Biochemist: The target is a bacterial lipoyl-binding domain-containing protein, with this sequence: MQNENELRKLNIDETIYETEVPDSFNKRWIPPDIRLVNAFIPGTVVEVKTTAGTVVKEGDVLLILDAMKMYNEITAPVSGTVDVVAVSAGERVEKNQLLVRLK

The starting nanobody, numbered sequentially along its chain, is: QVQLQESGGGLVQAGGSLRLSCAASGSVDHDDVVTWYRQAPGKQREWVATMLEDDGIFYASSVEGRFTLSRDNAKNTVYLQMNSLKPEDTAVYYCNLFDDSDKYWGQGTQVTVSS

Structural biologist: All structures and binding changes here are a computational model's predictions, not experimental observations.

Biochemist: The first trial combines G56N in the binder's CDR2 with F98R in CDR3. What happens?

Structural biologist: G56 makes no lasting contact, while F98 rests against target V84, V85 and A86. The variant is expected to be a stronger binder and becomes the template, the design that subsequent trials build on and are compared with. N56 grazes target L36. R98 keeps contact with V84 and A86 and adds hydrogen bonds to the V85 and A86 backbone. Arginine's long stem and polar tip plausibly suit this stretch, though the replacements share the credit.

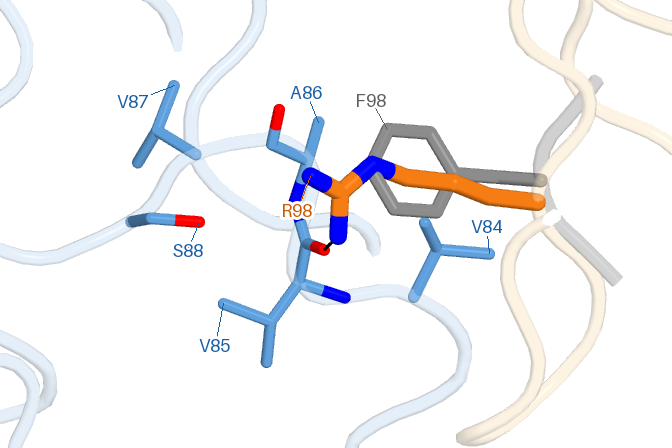
F98R beside target V84 to S88, with the old side chain gray, the new one orange and target residues blue. Here and below, any dashes link polar atoms that lie close in one sampled model; the discussion ignores those that don't recur across predictions.

Biochemist: What about V33W, in CDR1?

Structural biologist: V33 sits against target V84. With tryptophan, the design is expected to be a much weaker binder, and the template stays. No reliable binding arrangement emerges, perhaps because the bulky rings cannot fit where valine does.

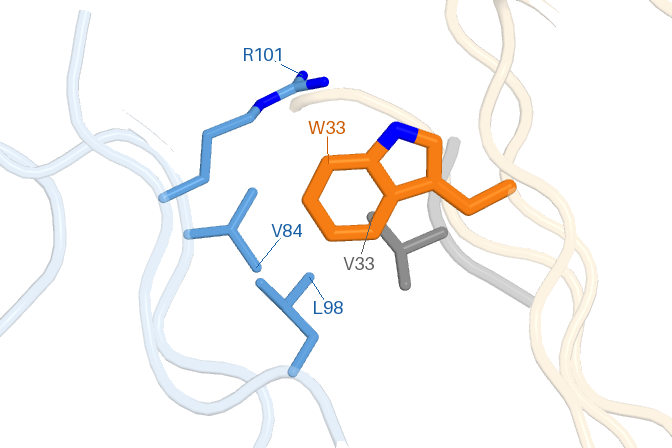
V33W with target V84, L98 and R101.

Biochemist: And S101N, in CDR3?

Structural biologist: S101 has no persistent partner. This variant is expected to be a stronger binder, so it becomes the template. N101 lies against target A52 and hydrogen-bonds to its backbone, which the longer amide probably reaches more easily. Binder framework residue Y37 also gains contact with target E91.

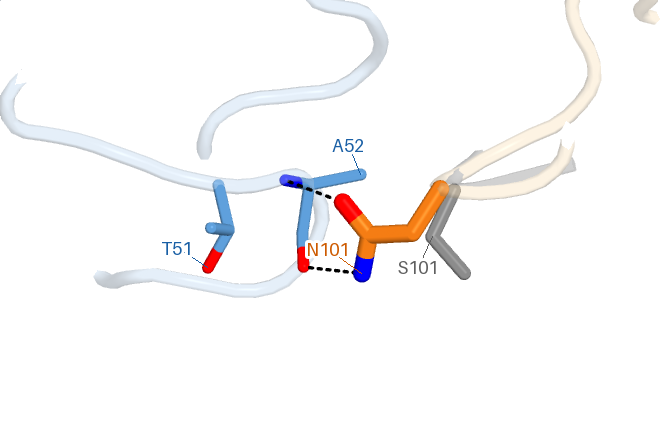
S101N near target T51 and A52.

Biochemist: How does F58W fare, in CDR2?

Structural biologist: F58 brushes target L36, N38, N96 and L98. A much weaker binder is expected, and F58 stays. The complex cannot be modelled with confidence. Those light contacts hardly explain such a loss, though the larger ring system may crowd the site.

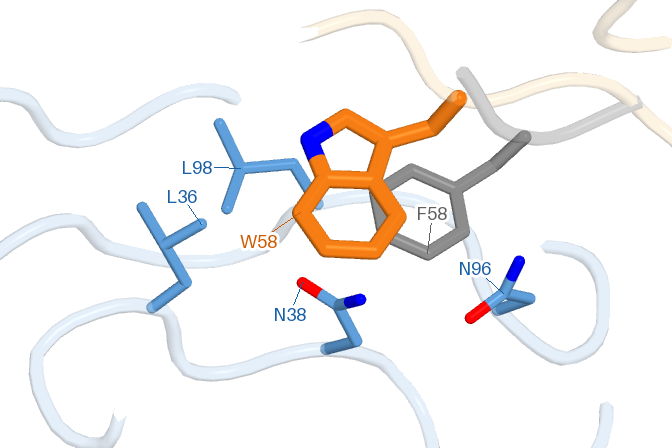
F58W among target L36, N38, N96 and L98.

Biochemist: Does R98K, which keeps the charge, make a difference?

Structural biologist: In the template, R98 hydrogen-bonds to target S88 and the backbone of V85 and A86, while leaning on A86 and V87. The lysine version is expected to be a weaker binder and is dropped. It keeps only the A86 interactions, suggesting that charge alone cannot substitute for arginine's broad, hydrogen-donating guanidinium group.

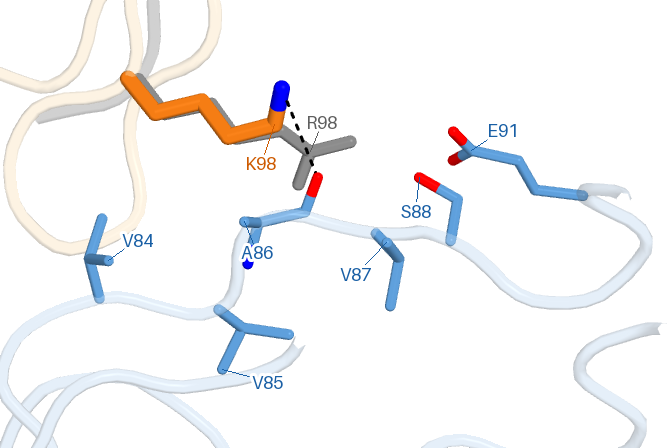
R98K with target V84 to S88 and E91.

Biochemist: What does N101F do?

Structural biologist: It removes the amide that touches target A52 and bonds to its backbone. The result is expected to be a weaker binder, so N101 remains. Phenylalanine finds no stable contact, and its ring cannot supply that hydrogen bond.

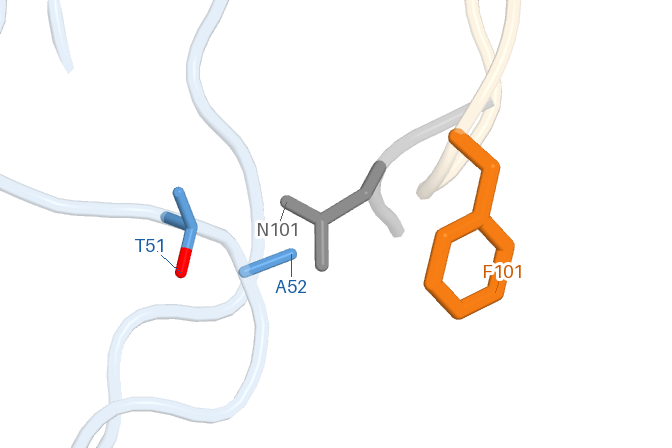
N101F near target T51 and A52.

Biochemist: Suppose CDR3 takes both D100F and N101Y?

Structural biologist: D100 lies near the similarly charged target D83, and N101 holds target A52. Together they are expected to give a weaker binder, leaving the template unchanged. F100 meets target A52 and G53, but Y101 has no steady partner. Losing the asparagine's bond may outweigh any relief from repulsion.

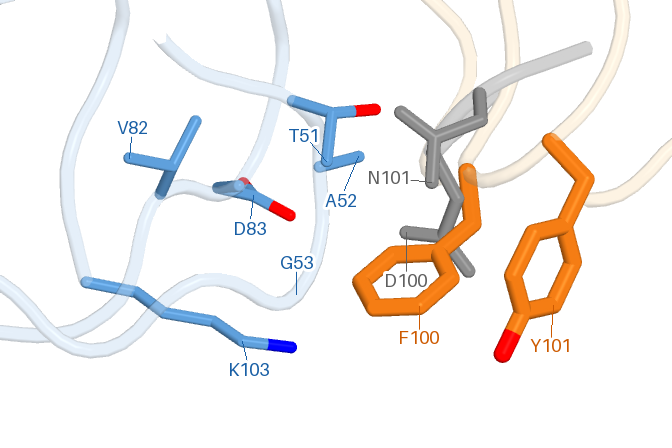
D100F and N101Y with target T51, A52, G53, V82, D83 and K103.

Biochemist: What comes of F58L?

Structural biologist: This replaces the ring that skims target L36, N38, N96 and L98. The variant is expected to be a much weaker binder and is set aside. Its placement on the target is uncertain. Since both larger and smaller hydrophobic residues do badly, phenylalanine's particular shape probably matters.

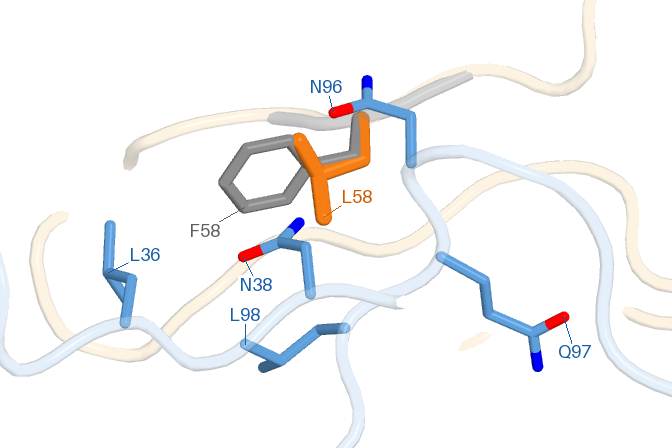
F58L laid onto the earlier design's pose, with target L36, N38 and N96 to L98.

Biochemist: And R98V together with N101V?

Structural biologist: R98 grips target V85 to S88, and N101 bonds to target A52. We expect a weaker binder and keep the template. V98 touches only target V84, V101 has no lasting contact, and binder Y37 loses target E91. Backbone hydrogen bonds appear between binder D31 and target R101, and between binder K103 and target V85, but apparently cannot make up for the lost polar side chains.

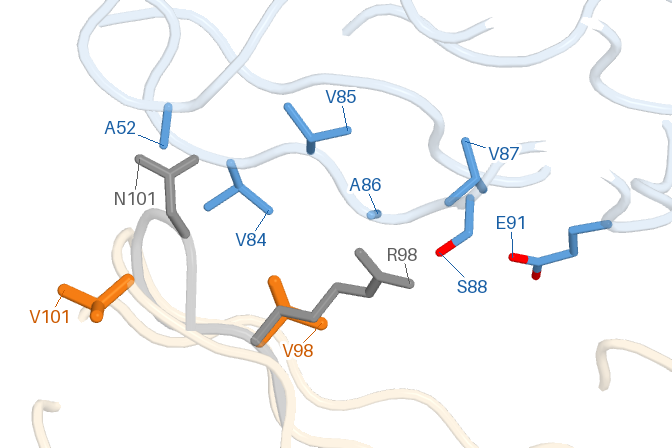
R98V and N101V with target A52, V84 to S88 and E91.

Biochemist: How about V33Y?

Structural biologist: Here tyrosine replaces the valine against target V84. A much weaker binder is expected, so V33 stays. As with tryptophan, there is no trustworthy model of the complex, which suggests too little room for an aromatic ring.

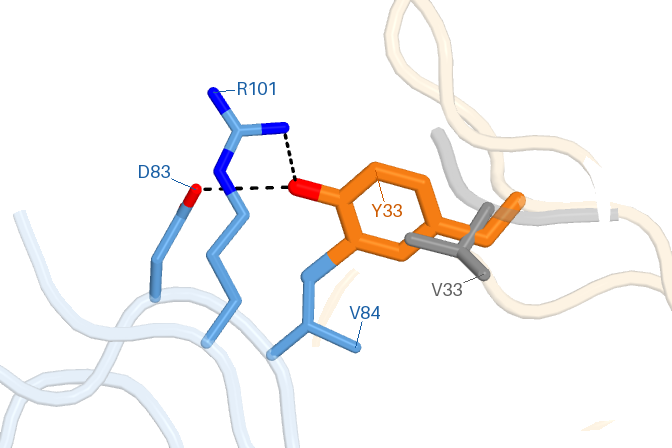
V33Y with target D83, V84 and R101.

Biochemist: What happens with L52E, in the binder's CDR2?

Structural biologist: L52 rests on target L98. With glutamate, the design is expected to be a much weaker binder and is discarded. It finds no convincing position on the target, possibly because burying a charge against leucine is costly.

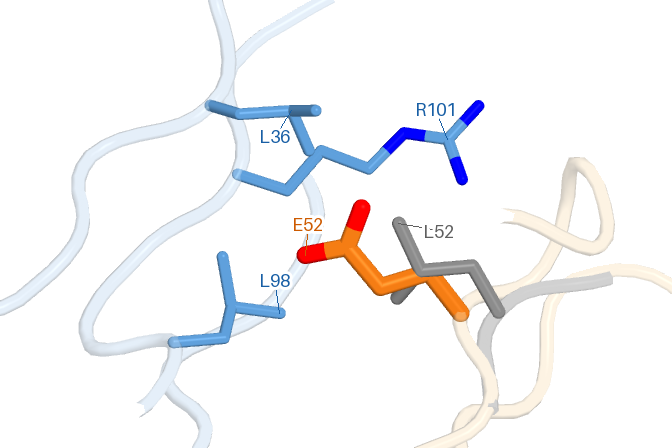
L52E laid onto the earlier design's pose, with target L36, L98 and R101.

Biochemist: And D54F with F58Q, both in CDR2?

Structural biologist: D54 forms a salt bridge with target R101, and F58 lightly contacts the patch around target N38. The pair is expected to make a weaker binder, and neither is kept. F54 has no regular partner, whereas Q58 hydrogen-bonds to target N38 and the N96 and L98 backbone, and touches Q97 and L98. Binder D31 and S61 gain backbone hydrogen bonds with target R101 and E94 respectively, while binder W47 loses target N96. The lost salt bridge or ring may outweigh these gains, but the trial cannot separate them.

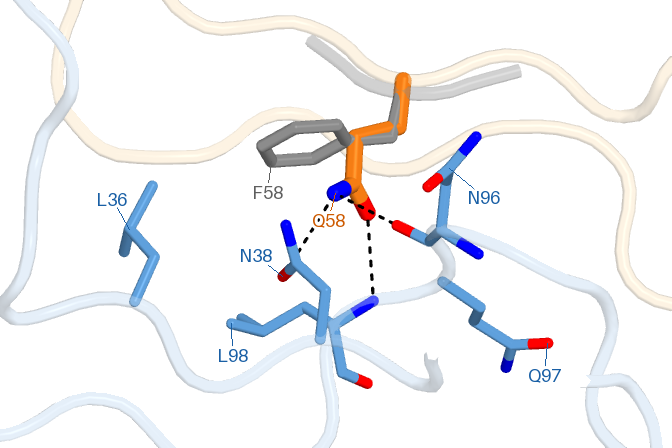
F58Q with target L36, N38 and N96 to L98.

Biochemist: What about D31Y in CDR1, along with D100G?

Structural biologist: D31 has no consistent contact in the template, and D100 sits near the negative target D83. This combination is expected to be a stronger binder and becomes the template. Y31 also lacks a steady partner, and G100 just grazes target A52. Less charge repulsion is a plausible reason, though neither replacement is tested alone.

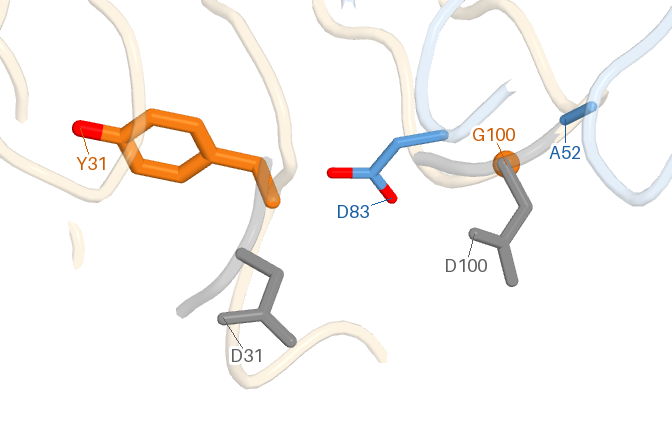
D100G and D31Y with target A52 and D83.

Biochemist: How does N101K compare?

Structural biologist: N101 both touches target A52 and bonds to its backbone. Lysine is expected to give a weaker binder, so asparagine stays. K101 keeps the touch but loses the bond, suggesting that the amide's geometry matters more than mere proximity.

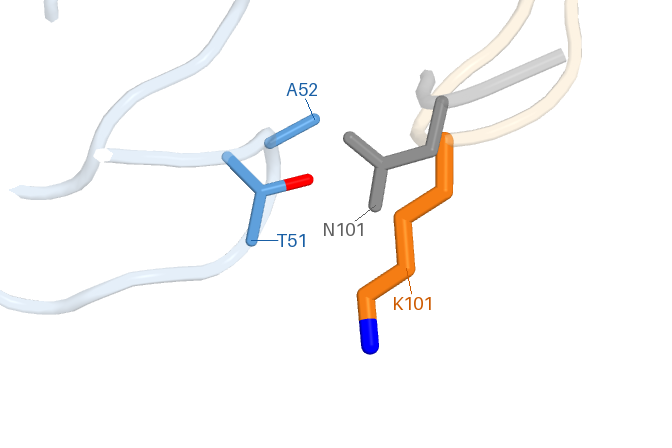
N101K near target T51 and A52.

Biochemist: And D32S in CDR1, paired with N101G?

Structural biologist: D32 contacts target V84 while lying near the negative D83, and N101 engages target A52. A weaker binder is expected, and the template stands. Neither new residue holds a contact, so the lost interactions probably cost more than removing the charge saves.

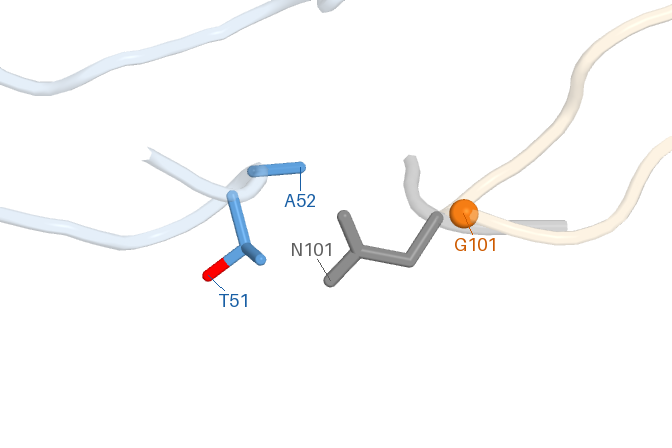
N101G near target T51 and A52.

Biochemist: What of L52W with K103Y, in CDR2 and CDR3?

Structural biologist: L52 lies against target L98, and K103 brushes target S88. This design is expected to be a much weaker binder and goes no further. No dependable complex is predicted. Crowding by tryptophan is plausible, but the tyrosine could also contribute.

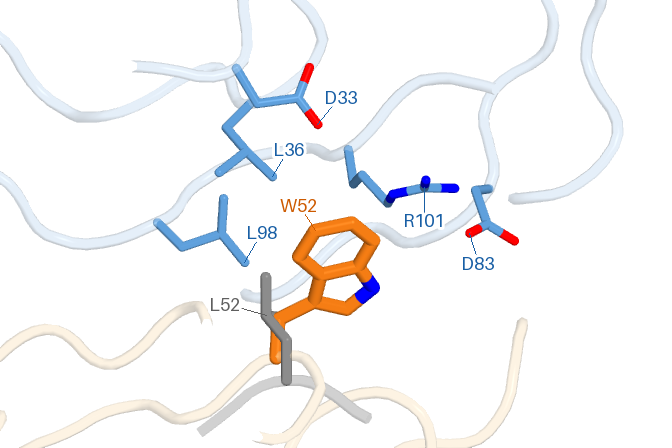
L52W with target D33, L36, D83, L98 and R101.

Biochemist: Does E53D, in CDR2, change anything?

Structural biologist: E53 makes a salt bridge with target R101 but also approaches the negative target D83. The variant is expected to be a stronger binder and takes over as the template. D53 keeps the bridge without the close approach to D83, so the shorter side chain likely preserves attraction while easing repulsion.

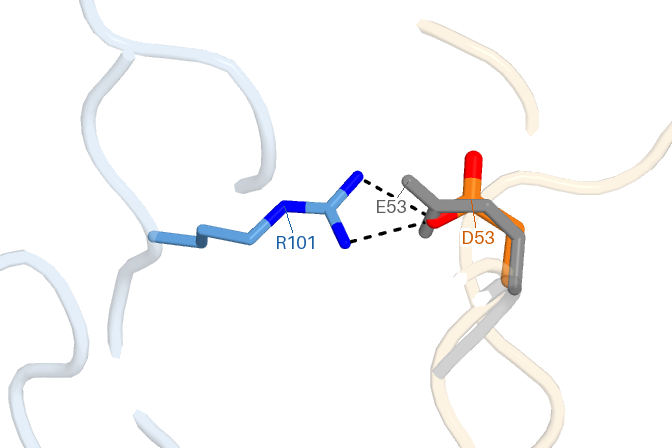
E53D beside target R101.

Biochemist: And L52A with K103Q?

Structural biologist: L52 contacts target L98, and in this template K103 hydrogen-bonds to target S88. The pair is expected to yield a stronger binder and is adopted. Binder A52 touches target L36 and makes a backbone hydrogen bond with target R101, while Q103 only skims S88. Binder Y31 gains a backbone bond with R101 too, and binder V33 and T50 meet target L98. Meanwhile, binder D53 and D54 lose their R101 salt bridges, and F58 loses L98. The small alanine may let the loops settle differently, though its effect is not isolated.

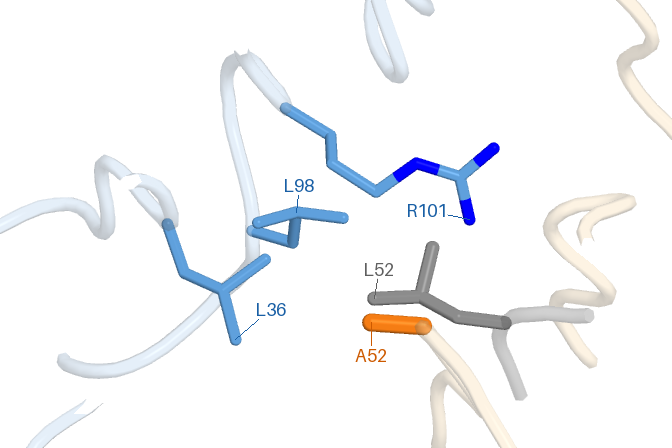
L52A with target L36, L98 and R101.

Biochemist: Which design is best overall?

Structural biologist: That latest template, carrying D31Y, L52A, E53D, G56N, F98R, D100G, S101N and K103Q. It has a confidently modelled interface and is expected to be a much stronger binder than the start. Its sequence is: QVQLQESGGGLVQAGGSLRLSCAASGSVDHYDVVTWYRQAPGKQREWVATMADDDNIFYASSVEGRFTLSRDNAKNTVYLQMNSLKPEDTAVYYCNLRDGNDQYWGQGTQVTVSS

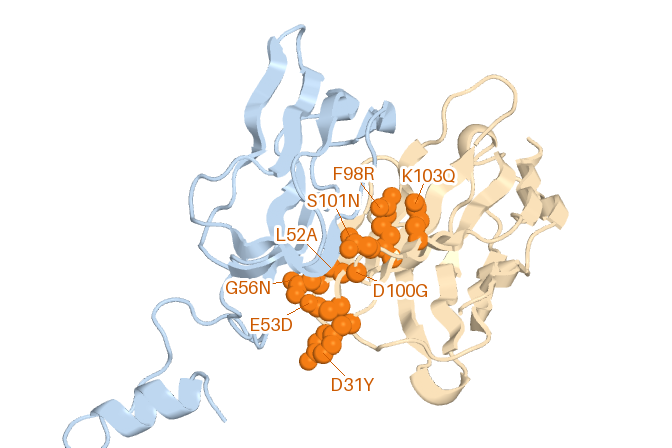
The whole final complex, with the target pale blue, the binder pale orange and side chains that differ from the start as orange spheres.

Biochemist: So what does this target want from a binder?

Structural biologist: The predictions favor polar side chains that reach its backbone: arginine at binder position 98 for target V85 and A86, also reaching S88, and asparagine at 101 for target A52. They favor compact residues at binder 33 and 52, against target V84, L98 and L36, and phenylalanine at 58, beside target L36 and N38. Binder Y31 and A52 make backbone bonds with target R101. In the framework, Y37 meets target E91 and W47 covers target E94, N96 and Q97, though neither is varied.

They disfavor aromatics at binder 33, glutamate and probably bulk at 52, and the substitutes tried for F58, R98 and N101. Keeping acidic side chains away from target D83 also appears helpful, although removing one does not seem worth sacrificing the asparagine's hydrogen bond.